Engineer: Which surface of the target, a bacterial NUDIX hydrolase, does this 64-residue minibinder cover?

Analyst: A short helix, the loop after it and an exposed strand, plus a few neighbouring residues. Structures and effects alike are computed, not measured: each effect comes from comparing predicted interfaces.

Engineer: The target is: MKLFKQDAKKKWLKSLPSRVSSAAMILENEVGQILIVKANYKPHWTLPGGVVDPGETPKEAAIRETFEEVGVRLDPRKVAFVAVINRKSDIADTYQFLFKAVLRKGALREIVLQATEIDEYALVTRAQVATKDRYYGKVIEHWAAGRTGYLEQTFGRGDA

The starting binder is: MEVDHILITPDGIFAVDADGNVVKVLKDLDEAIDLMESSDNPIKVRRPSDNSEEAKRLREELRS

The two are predicted to dock like this:
Amino acid sequence: MKLFKQDAKKKWLKSLPSRVSSAAMILENEVGQILIVKANYKPHWTLPGGVVDPGETPKEAAIRETFEEVGVRLDPRKVAFVAVINRKSDIADTYQFLFKAVLRKGALREIVLQATEIDEYALVTRAQVATKDRYYGKVIEHWAAGRTGYLEQTFGRGDA
Amino acid sequence: MEVDHILITPDGIFAVDADGNVVKVLKDLDEAIDLMESSDNPIKVRRPSDNSEEAKRLREELRS
Repeated sequence: MKLFKQDAKKKWLKSLPSRVSSAAMILENEVGQILIVKANYKPHWTLPGGVVDPGETPKEAAIRETFEEVGVRLDPRKVAFVAVINRKSDIADTYQFLFKAVLRKGALREIVLQATEIDEYALVTRAQVATKDRYYGKVIEHWAAGRTGYLEQTFGRGDA
Repeated sequence: MEVDHILITPDGIFAVDADGNVVKVLKDLDEAIDLMESSDNPIKVRRPSDNSEEAKRLREELRS
């Protein structure tokens, strides 16, 4: 096997198939409610989160996106892994990493929504999500069902 | 009266029904948090801009 120069190895690695990663944050308070947000460009409620940037871990992305979207600062040492979801859709195959942290009462006082993207927030319980009274994103449904670890999710036709 | 959403504005914190009527003026964020945590249905929280029609209507109601 030939040894690659640094530039040739880098080019070869970038030519390989890859998947976009995203990360999301479950912020759960002491009474079992989580913070959900409604973005103006989505039909459904979702968790704070977004795409993992270059040079960032999924945990770092979840923490960063939480601050950007709802203004809540989290201690990385108090953020725990919940799940990774292998998401297959017509548009792309992606990995979504899911983390959790405590939603302190003081954090609720500090919420500042990213005004250009996020219209509203709410607190919901697992039981409320189960009523399907609103269009909840699939990641919220996974949380409500208590799913953890490695998960697979295939979006059918008409699903997003 | 059932609270649908909470509006957090520079002029105050308002619990609002589904028709947009103010049903209670909340004292502070702690009261809003208590309401959110205790409600049987999810309460939506917004911060309307000062220029929105929602904010203008609230200011007019408070003057009367």

Each round mutates the incumbent, the best binder so far. What does Glu37→Asn/Ile43→Met do?

Analyst: Glu37, in the binder's first helix, hydrogen-bonds through its backbone to target Gln33, while Ile43, in the following loop, grazes target Tyr121, Ala122 and Leu123. Predicted affinity decreases sharply. No reliable complex emerges, so neither mutation can be singled out.

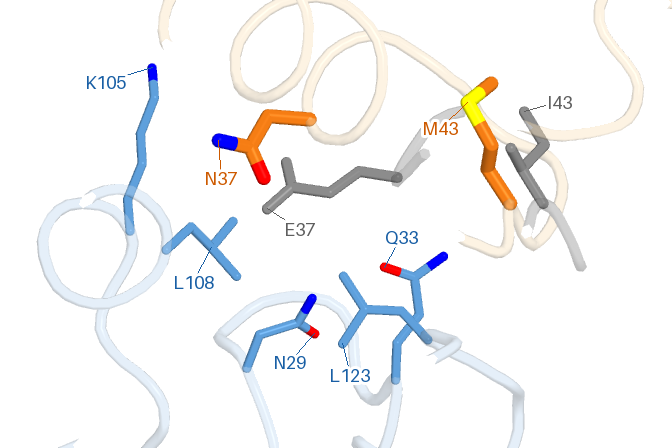
Glu37→Asn/Ile43→Met near target Gln33, Lys105 and Leu123, with old side chains gray, new ones orange and target residues blue. Only one of the repeated predictions is pictured each time, with dashes for its possible hydrogen bonds; a bond that most other predictions lack is treated as absent in the text.

Engineer: What about Met36→Phe/Pro42→Gln?

Analyst: The helix's Met36 rests against target Tyr121 and Leu123, and the loop's Pro42 against target Val124 and Gln128. The pair is predicted to be very harmful, leaving the binder's placement uncertain. A rigid ring may fit poorly, or losing proline may loosen the loop.

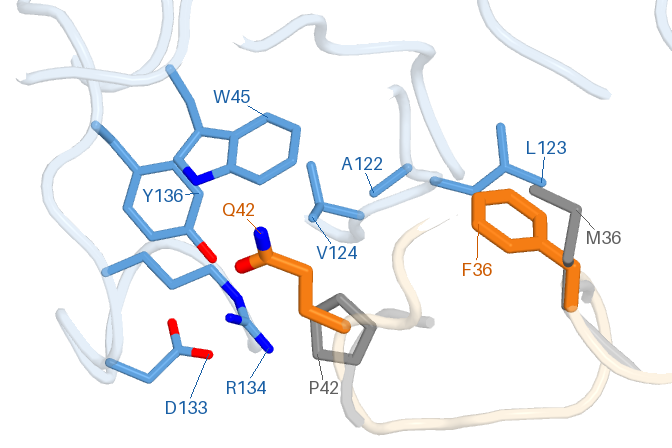
Met36→Phe/Pro42→Gln overlaid on the incumbent's pose, near target Leu123, Val124 and Arg134.

Engineer: And Pro42→Gln with Asp30→Tyr?

Analyst: Asp30, on the helix, forms a salt bridge with target Arg109. This variant is predicted to bind far more weakly, again without a trustworthy pose. Tyrosine cannot supply the negative charge, but losing the proline could matter as much.

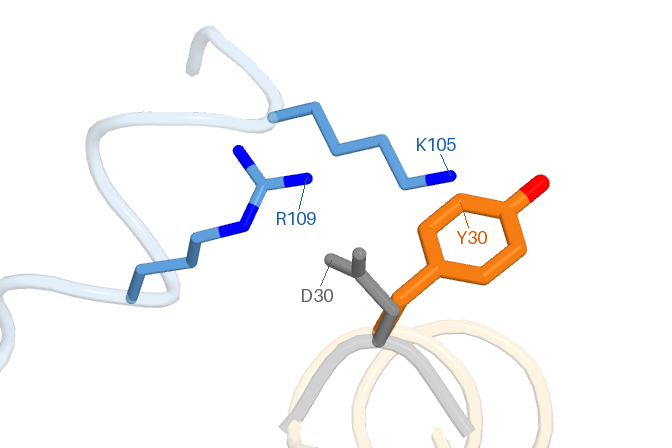
Asp30→Tyr overlaid on the incumbent's pose, beside target Lys105 and Arg109.

Engineer: How does Asp30→Val/Met36→Phe fare?

Analyst: It alters both the bridge to target Arg109 and the contact with target Tyr121 and Leu123. Predicted affinity decreases steeply, and the docking is unresolved. Since Pro42 remains, these helix changes are apparently damaging enough by themselves.

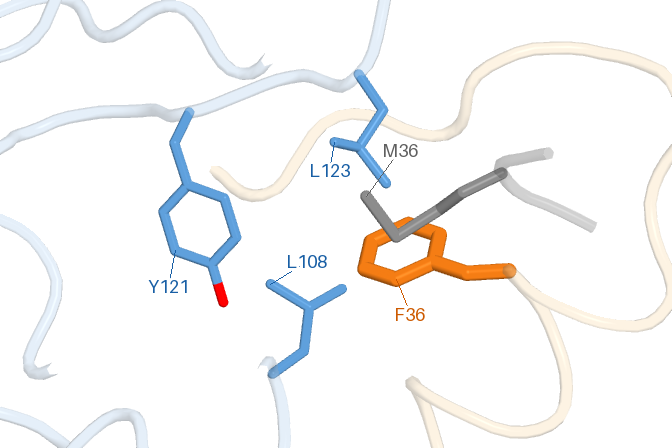
Met36→Phe among target Leu108, Tyr121 and Leu123.

Engineer: What happens with Ile8→Gln/Met36→Ile?

Analyst: Ile8, in the binder's first strand, brushes target Tyr121, which Met36 also touches. The combination is predicted to be very harmful. Binder Ile36 keeps target Leu123, but neither new residue holds Tyr121, though binder Glu37 gains target Leu108. Poorer cover for the tyrosine may be responsible, or polar glutamine may unsettle the binder's fold.

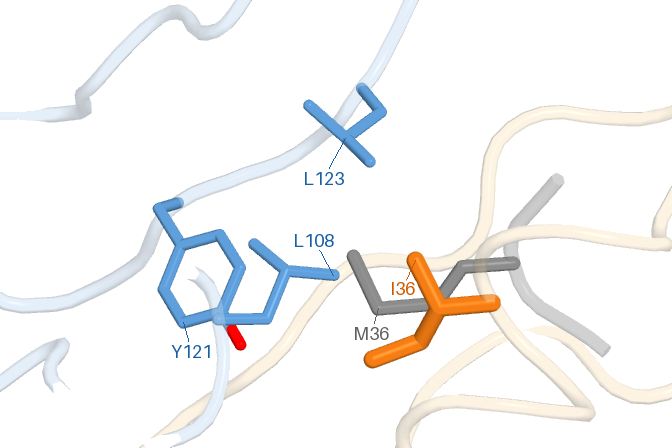
Met36→Ile beside target Leu108, Tyr121 and Leu123.

Engineer: What of His5→Arg/Leu29→Met?

Analyst: His5, in the first strand, has no lasting target contact, and the helix's Leu29 leans on target Arg109. The variant is predicted to bind more tightly and becomes the incumbent. Binder Arg5 forms a salt bridge with target Glu120, and Met29 keeps the Arg109 contact. Binder Glu37 also pairs with target Lys105, while Met36 leaves target Tyr121. The added charge pairs plausibly help, though neither mutation is isolated.

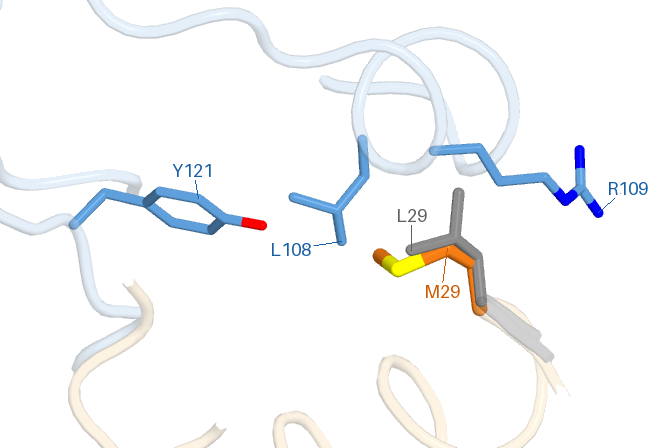
Leu29→Met near target Leu108, Arg109 and Tyr121.

Engineer: Next, Met29→Gln/Val45→Ser?

Analyst: Met29 touches target Arg109. Val45, in the binder's loop, lies against target Tyr121, and their backbones hydrogen-bond. Predicted affinity decreases greatly. Those contacts all survive, so they don't explain it; perhaps these sites prefer nonpolar side chains.

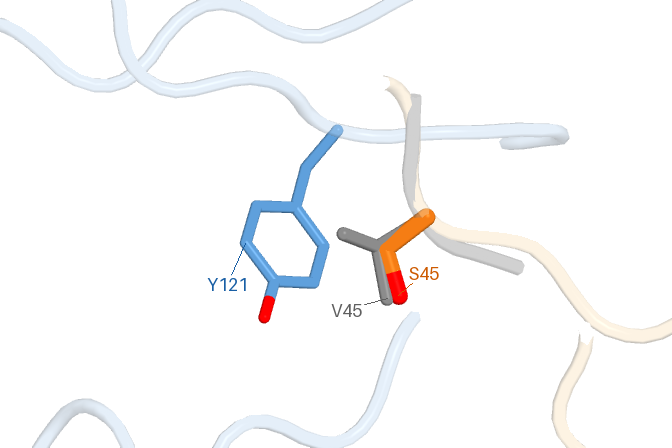
Val45→Ser beside target Tyr121.

Engineer: And Lys44→Pro/Arg47→Gln, both in that loop?

Analyst: Lys44 touches target Trp45 and Glu120 but sits near the like charge of target Arg134. Arg47 now only skims target Ile111. Predicted affinity increases, making this the incumbent. Binder Pro44 keeps the packing without the repulsion, while Gln47 hydrogen-bonds to the backbone of target Ile111 and Leu113 and nestles against the latter. Either change could account for the gain, which comes despite losing the bridges from binder Arg5 and Glu37.

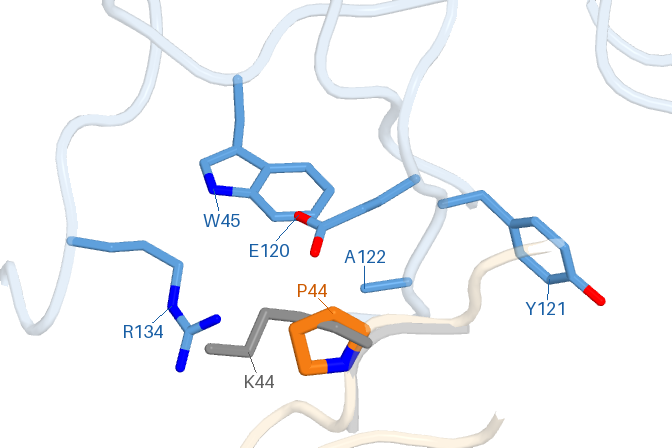
Lys44→Pro among target Trp45, Glu120 and Arg134.

Engineer: What does Ile43→Ala/Arg46→Val do?

Analyst: Ile43 lightly touches target Tyr121 and Ala122. Arg46, further along the loop, lies against target Glu120 in a salt bridge. The pair is predicted to be severely harmful, with no dependable pose. Losing the charge pair is a likely cause, though alanine might also deprive the loop of support.

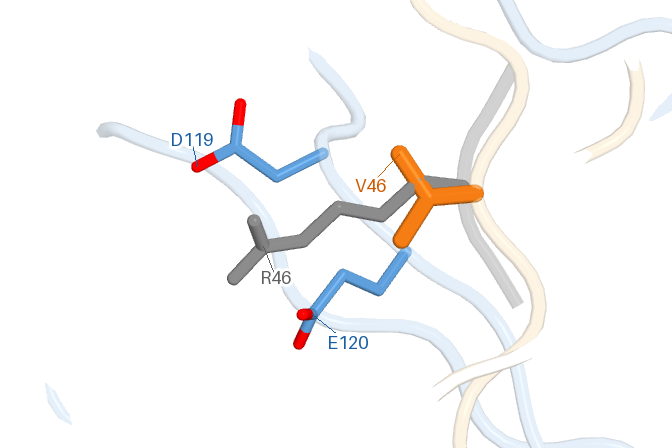
Arg46→Val overlaid on the incumbent's pose, near target Asp119 and Glu120.

Engineer: How about Val45→Leu/Gln47→Ser?

Analyst: Val45 pairs with target Tyr121, and Gln47 with the backbone of target Ile111 and Leu113. Much weaker binding is predicted. Binder Leu45 keeps the backbone bond but leans toward target Val112, while Ser47 bonds to target Ile118 and Asp119 instead. The binder's helix also loses target Lys105, suggesting that the whole binder shifts to a poorer fit.

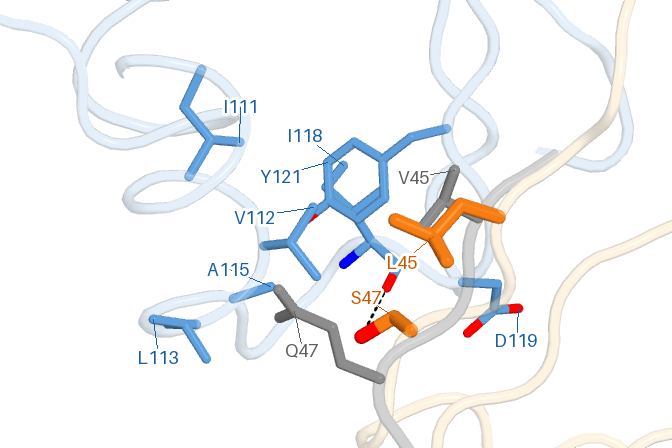
Val45→Leu/Gln47→Ser near target Val112, Ile118, Asp119 and Tyr121.

Engineer: And Asp40→His/Val45→Asp?

Analyst: The loop's Asp40 bonds through its backbone to target Gln128, and Val45 covers target Tyr121. Predicted affinity decreases drastically, and no convincing complex forms. Burying a charge against the tyrosine could be costly, but the histidine's share is unknown.

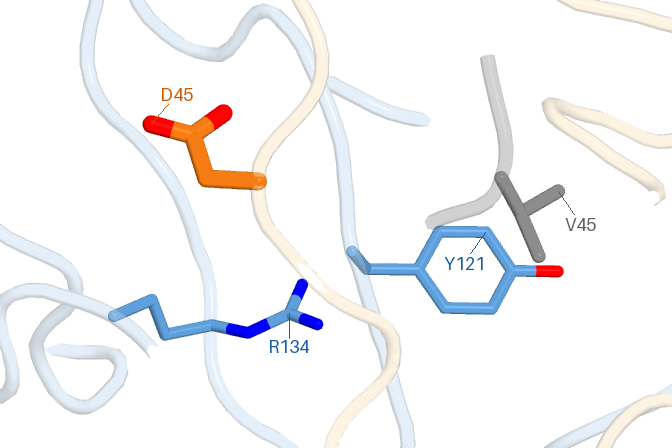
Val45→Asp overlaid on the incumbent's pose, near target Tyr121 and Arg134.

Engineer: What about Leu58→Ile/Glu61→Gln?

Analyst: Both sit in the binder's second helix, without steady target contact. The pair is predicted to be helpful and is carried forward in the new incumbent. Neither new residue engages the target, so contacts offer no explanation; an indirect effect on the fold is possible.

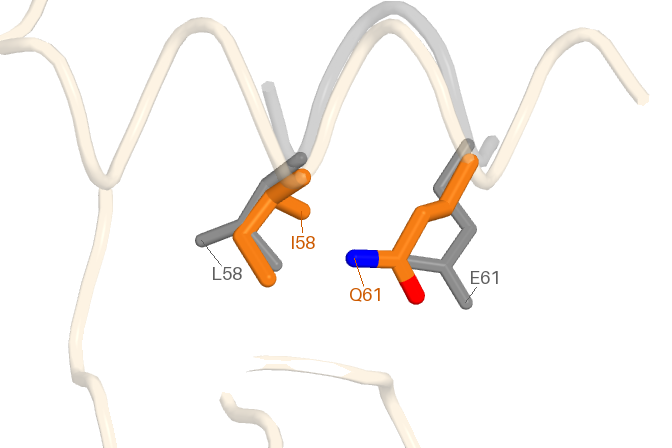
Leu58→Ile/Glu61→Gln, with no target residue close enough to show.

Engineer: Then Met29→Arg/Glu37→Asp?

Analyst: Met29 rests on target Arg109, and Glu37 both touches and hydrogen-bonds to target Gln33. The variant is predicted to bind more weakly. Binder Arg29 adds bonds to the backbone of target Arg109 and Ile111, but Asp37 scarcely reaches Gln33. That lost contact, or placing arginine beside arginine, may outweigh the new bonds.

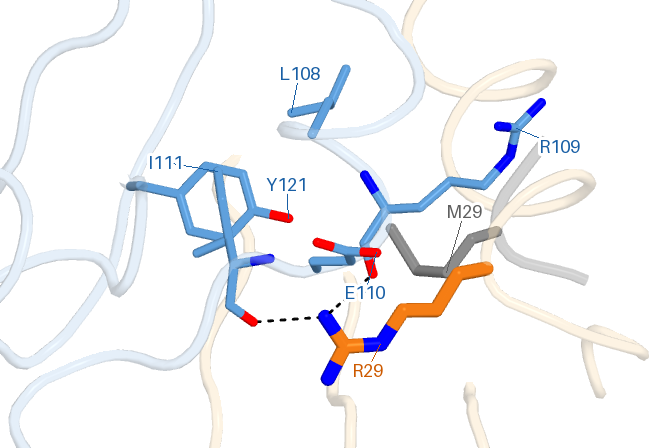
Met29→Arg near target Arg109, Glu110 and Ile111.

Engineer: What comes of Asp30→Tyr/Gln47→Tyr?

Analyst: Asp30 bridges to target Arg109, and Gln47 grips the backbone of target Ile111 and Leu113. This is predicted to be very harmful. Binder Tyr30 lies against target Lys105 and Arg109, while Tyr47 touches target Leu113 and Tyr121 but bonds only to Ile111. Added packing seems a poor exchange for the lost polar interactions.

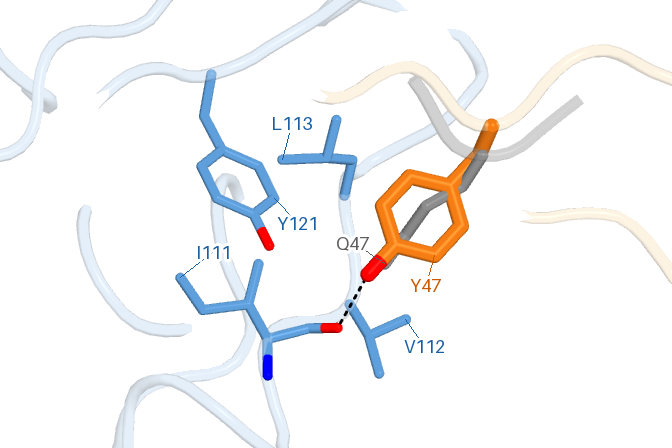
Gln47→Tyr among target Ile111, Leu113 and Tyr121.

Engineer: And Ile33→Thr/Ser38→Thr?

Analyst: The helix's Ile33 sits against target Lys105, Leu108 and Arg109; Ser38 has no regular partner. The pair is predicted to be harmless, with no clear gain, so the incumbent stays. Binder Thr33 retains only target Leu108, and Thr38 stays free. Binder Met29 and Met36 now also reach Leu108, which may compensate.

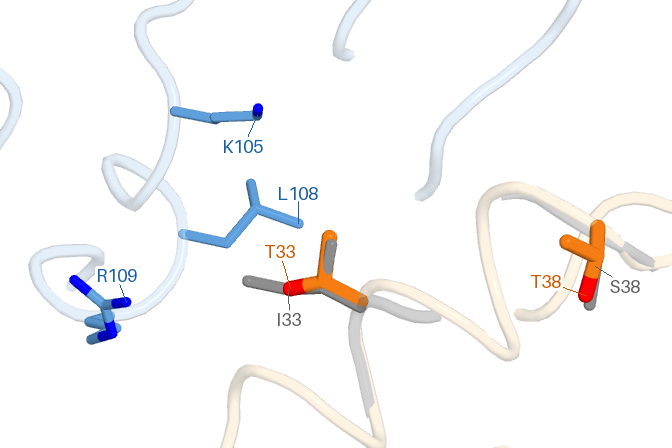
Ile33→Thr/Ser38→Thr with target Lys105, Leu108 and Arg109.

Engineer: How does Glu37→Met/Asn41→His compare?

Analyst: Glu37 contacts target Gln33, and the loop's Asn41 grazes target Gln128. Predicted affinity is essentially unchanged, and the incumbent stands. Both replacements preserve those contacts. Binder position 37 apparently needs no charge, since its hydrogen bond uses the backbone. Length may matter more, as shorter asparagine and aspartate appear in weaker pairs.

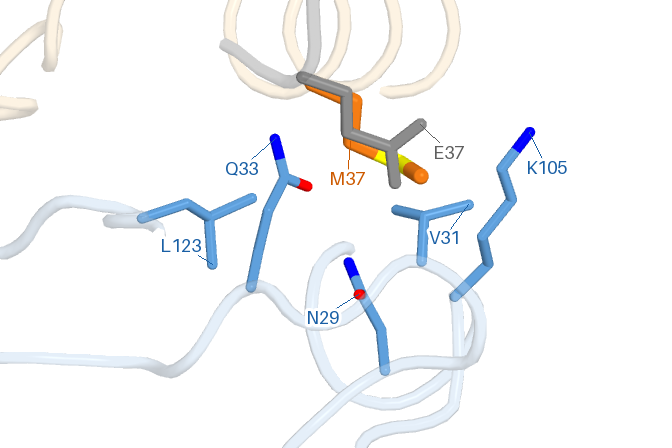
Glu37→Met near target Gln33, Lys105 and Leu123.

Engineer: What about Met29→Tyr/Gln47→Phe?

Analyst: Met29 touches target Arg109, and Gln47 bonds to the loop beyond it. The variant is predicted to bind much more weakly. Binder Tyr29 hardly meets Arg109, and Phe47, whose ring cannot make those hydrogen bonds, lies against target Tyr121. Both losses could contribute.

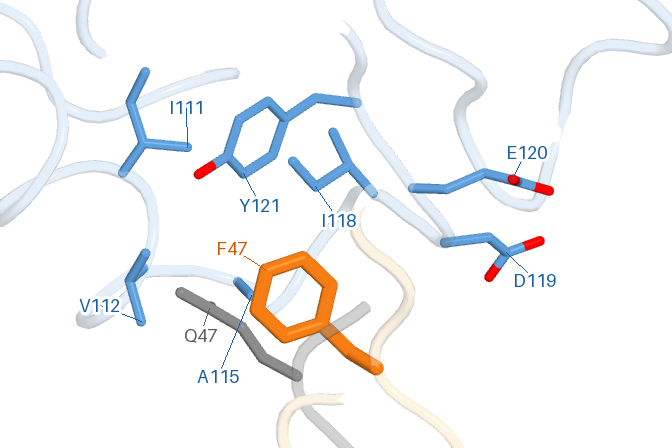
Gln47→Phe near target Ile111, Val112 and Tyr121.

Engineer: And Gln47→Phe with Ile33→Leu?

Analyst: Ile33 spans target Lys105, Leu108 and Arg109, while Gln47 holds the backbone of target Ile111 and Leu113. Predicted affinity decreases sharply. Binder Leu33 loses Lys105, and Phe47 touches target Leu113 and Tyr121 without hydrogen-bonding. Since the Thr33 variant tolerates losing Lys105, phenylalanine is the likelier cause.

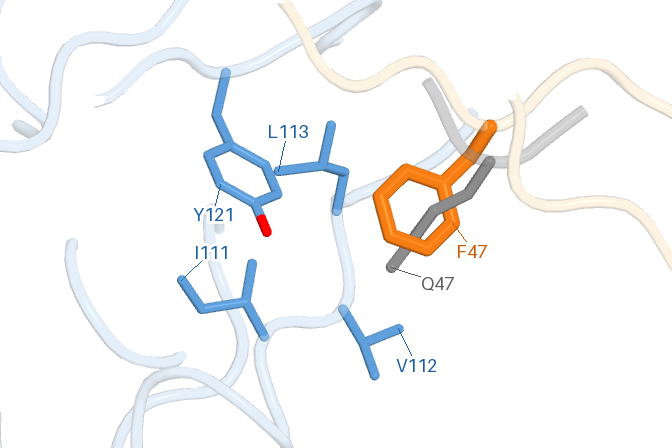
Gln47→Phe among target Ile111, Leu113 and Tyr121.

Engineer: Which design is best overall?

Analyst: The one carrying His5→Arg/Leu29→Met/Lys44→Pro/Arg47→Gln/Leu58→Ile/Glu61→Gln. It has a confidently modelled interface and is predicted to bind far more tightly than the start.

Its sequence is: MEVDRILITPDGIFAVDADGNVVKVLKDMDEAIDLMESSDNPIPVRQPSDNSEEAKRIREQLRS

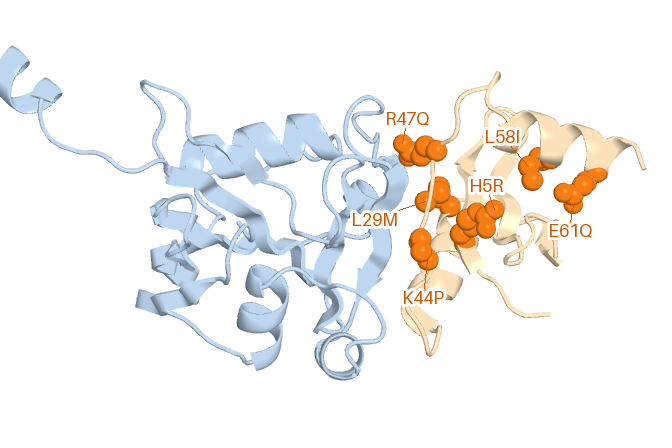
The final complex, target pale blue and binder pale orange, with side chains that differ from the start as orange spheres.

Engineer: So what does this target want from a binder?

Analyst: A helix and a loop working together, though paired mutations make individual preferences tentative. On the binder's helix, the predictions favor flexible, nonpolar Met29 and acidic Asp30 against target Arg109, isoleucine or threonine at 33 against target Leu108, methionine at 36, and a long side chain at 37 beside target Gln33.

In the binder's loop, they favor backbone bonds from Ser39 and Asp40 to target Gln128, Pro42 against target Val124, and uncharged Pro44 by target Trp45. Compact, nonpolar Val45 suits target Tyr121, basic Arg46 complements target Glu120, and Gln47 offers an amide to the backbone of target Ile111 and Leu113.

They disfavor positive charge near target Arg134, polar or larger residues at binder position 45, aromatic rings at binder positions 29, 30, 36 and 47, and giving up the salt bridges from binder Asp30 and Arg46.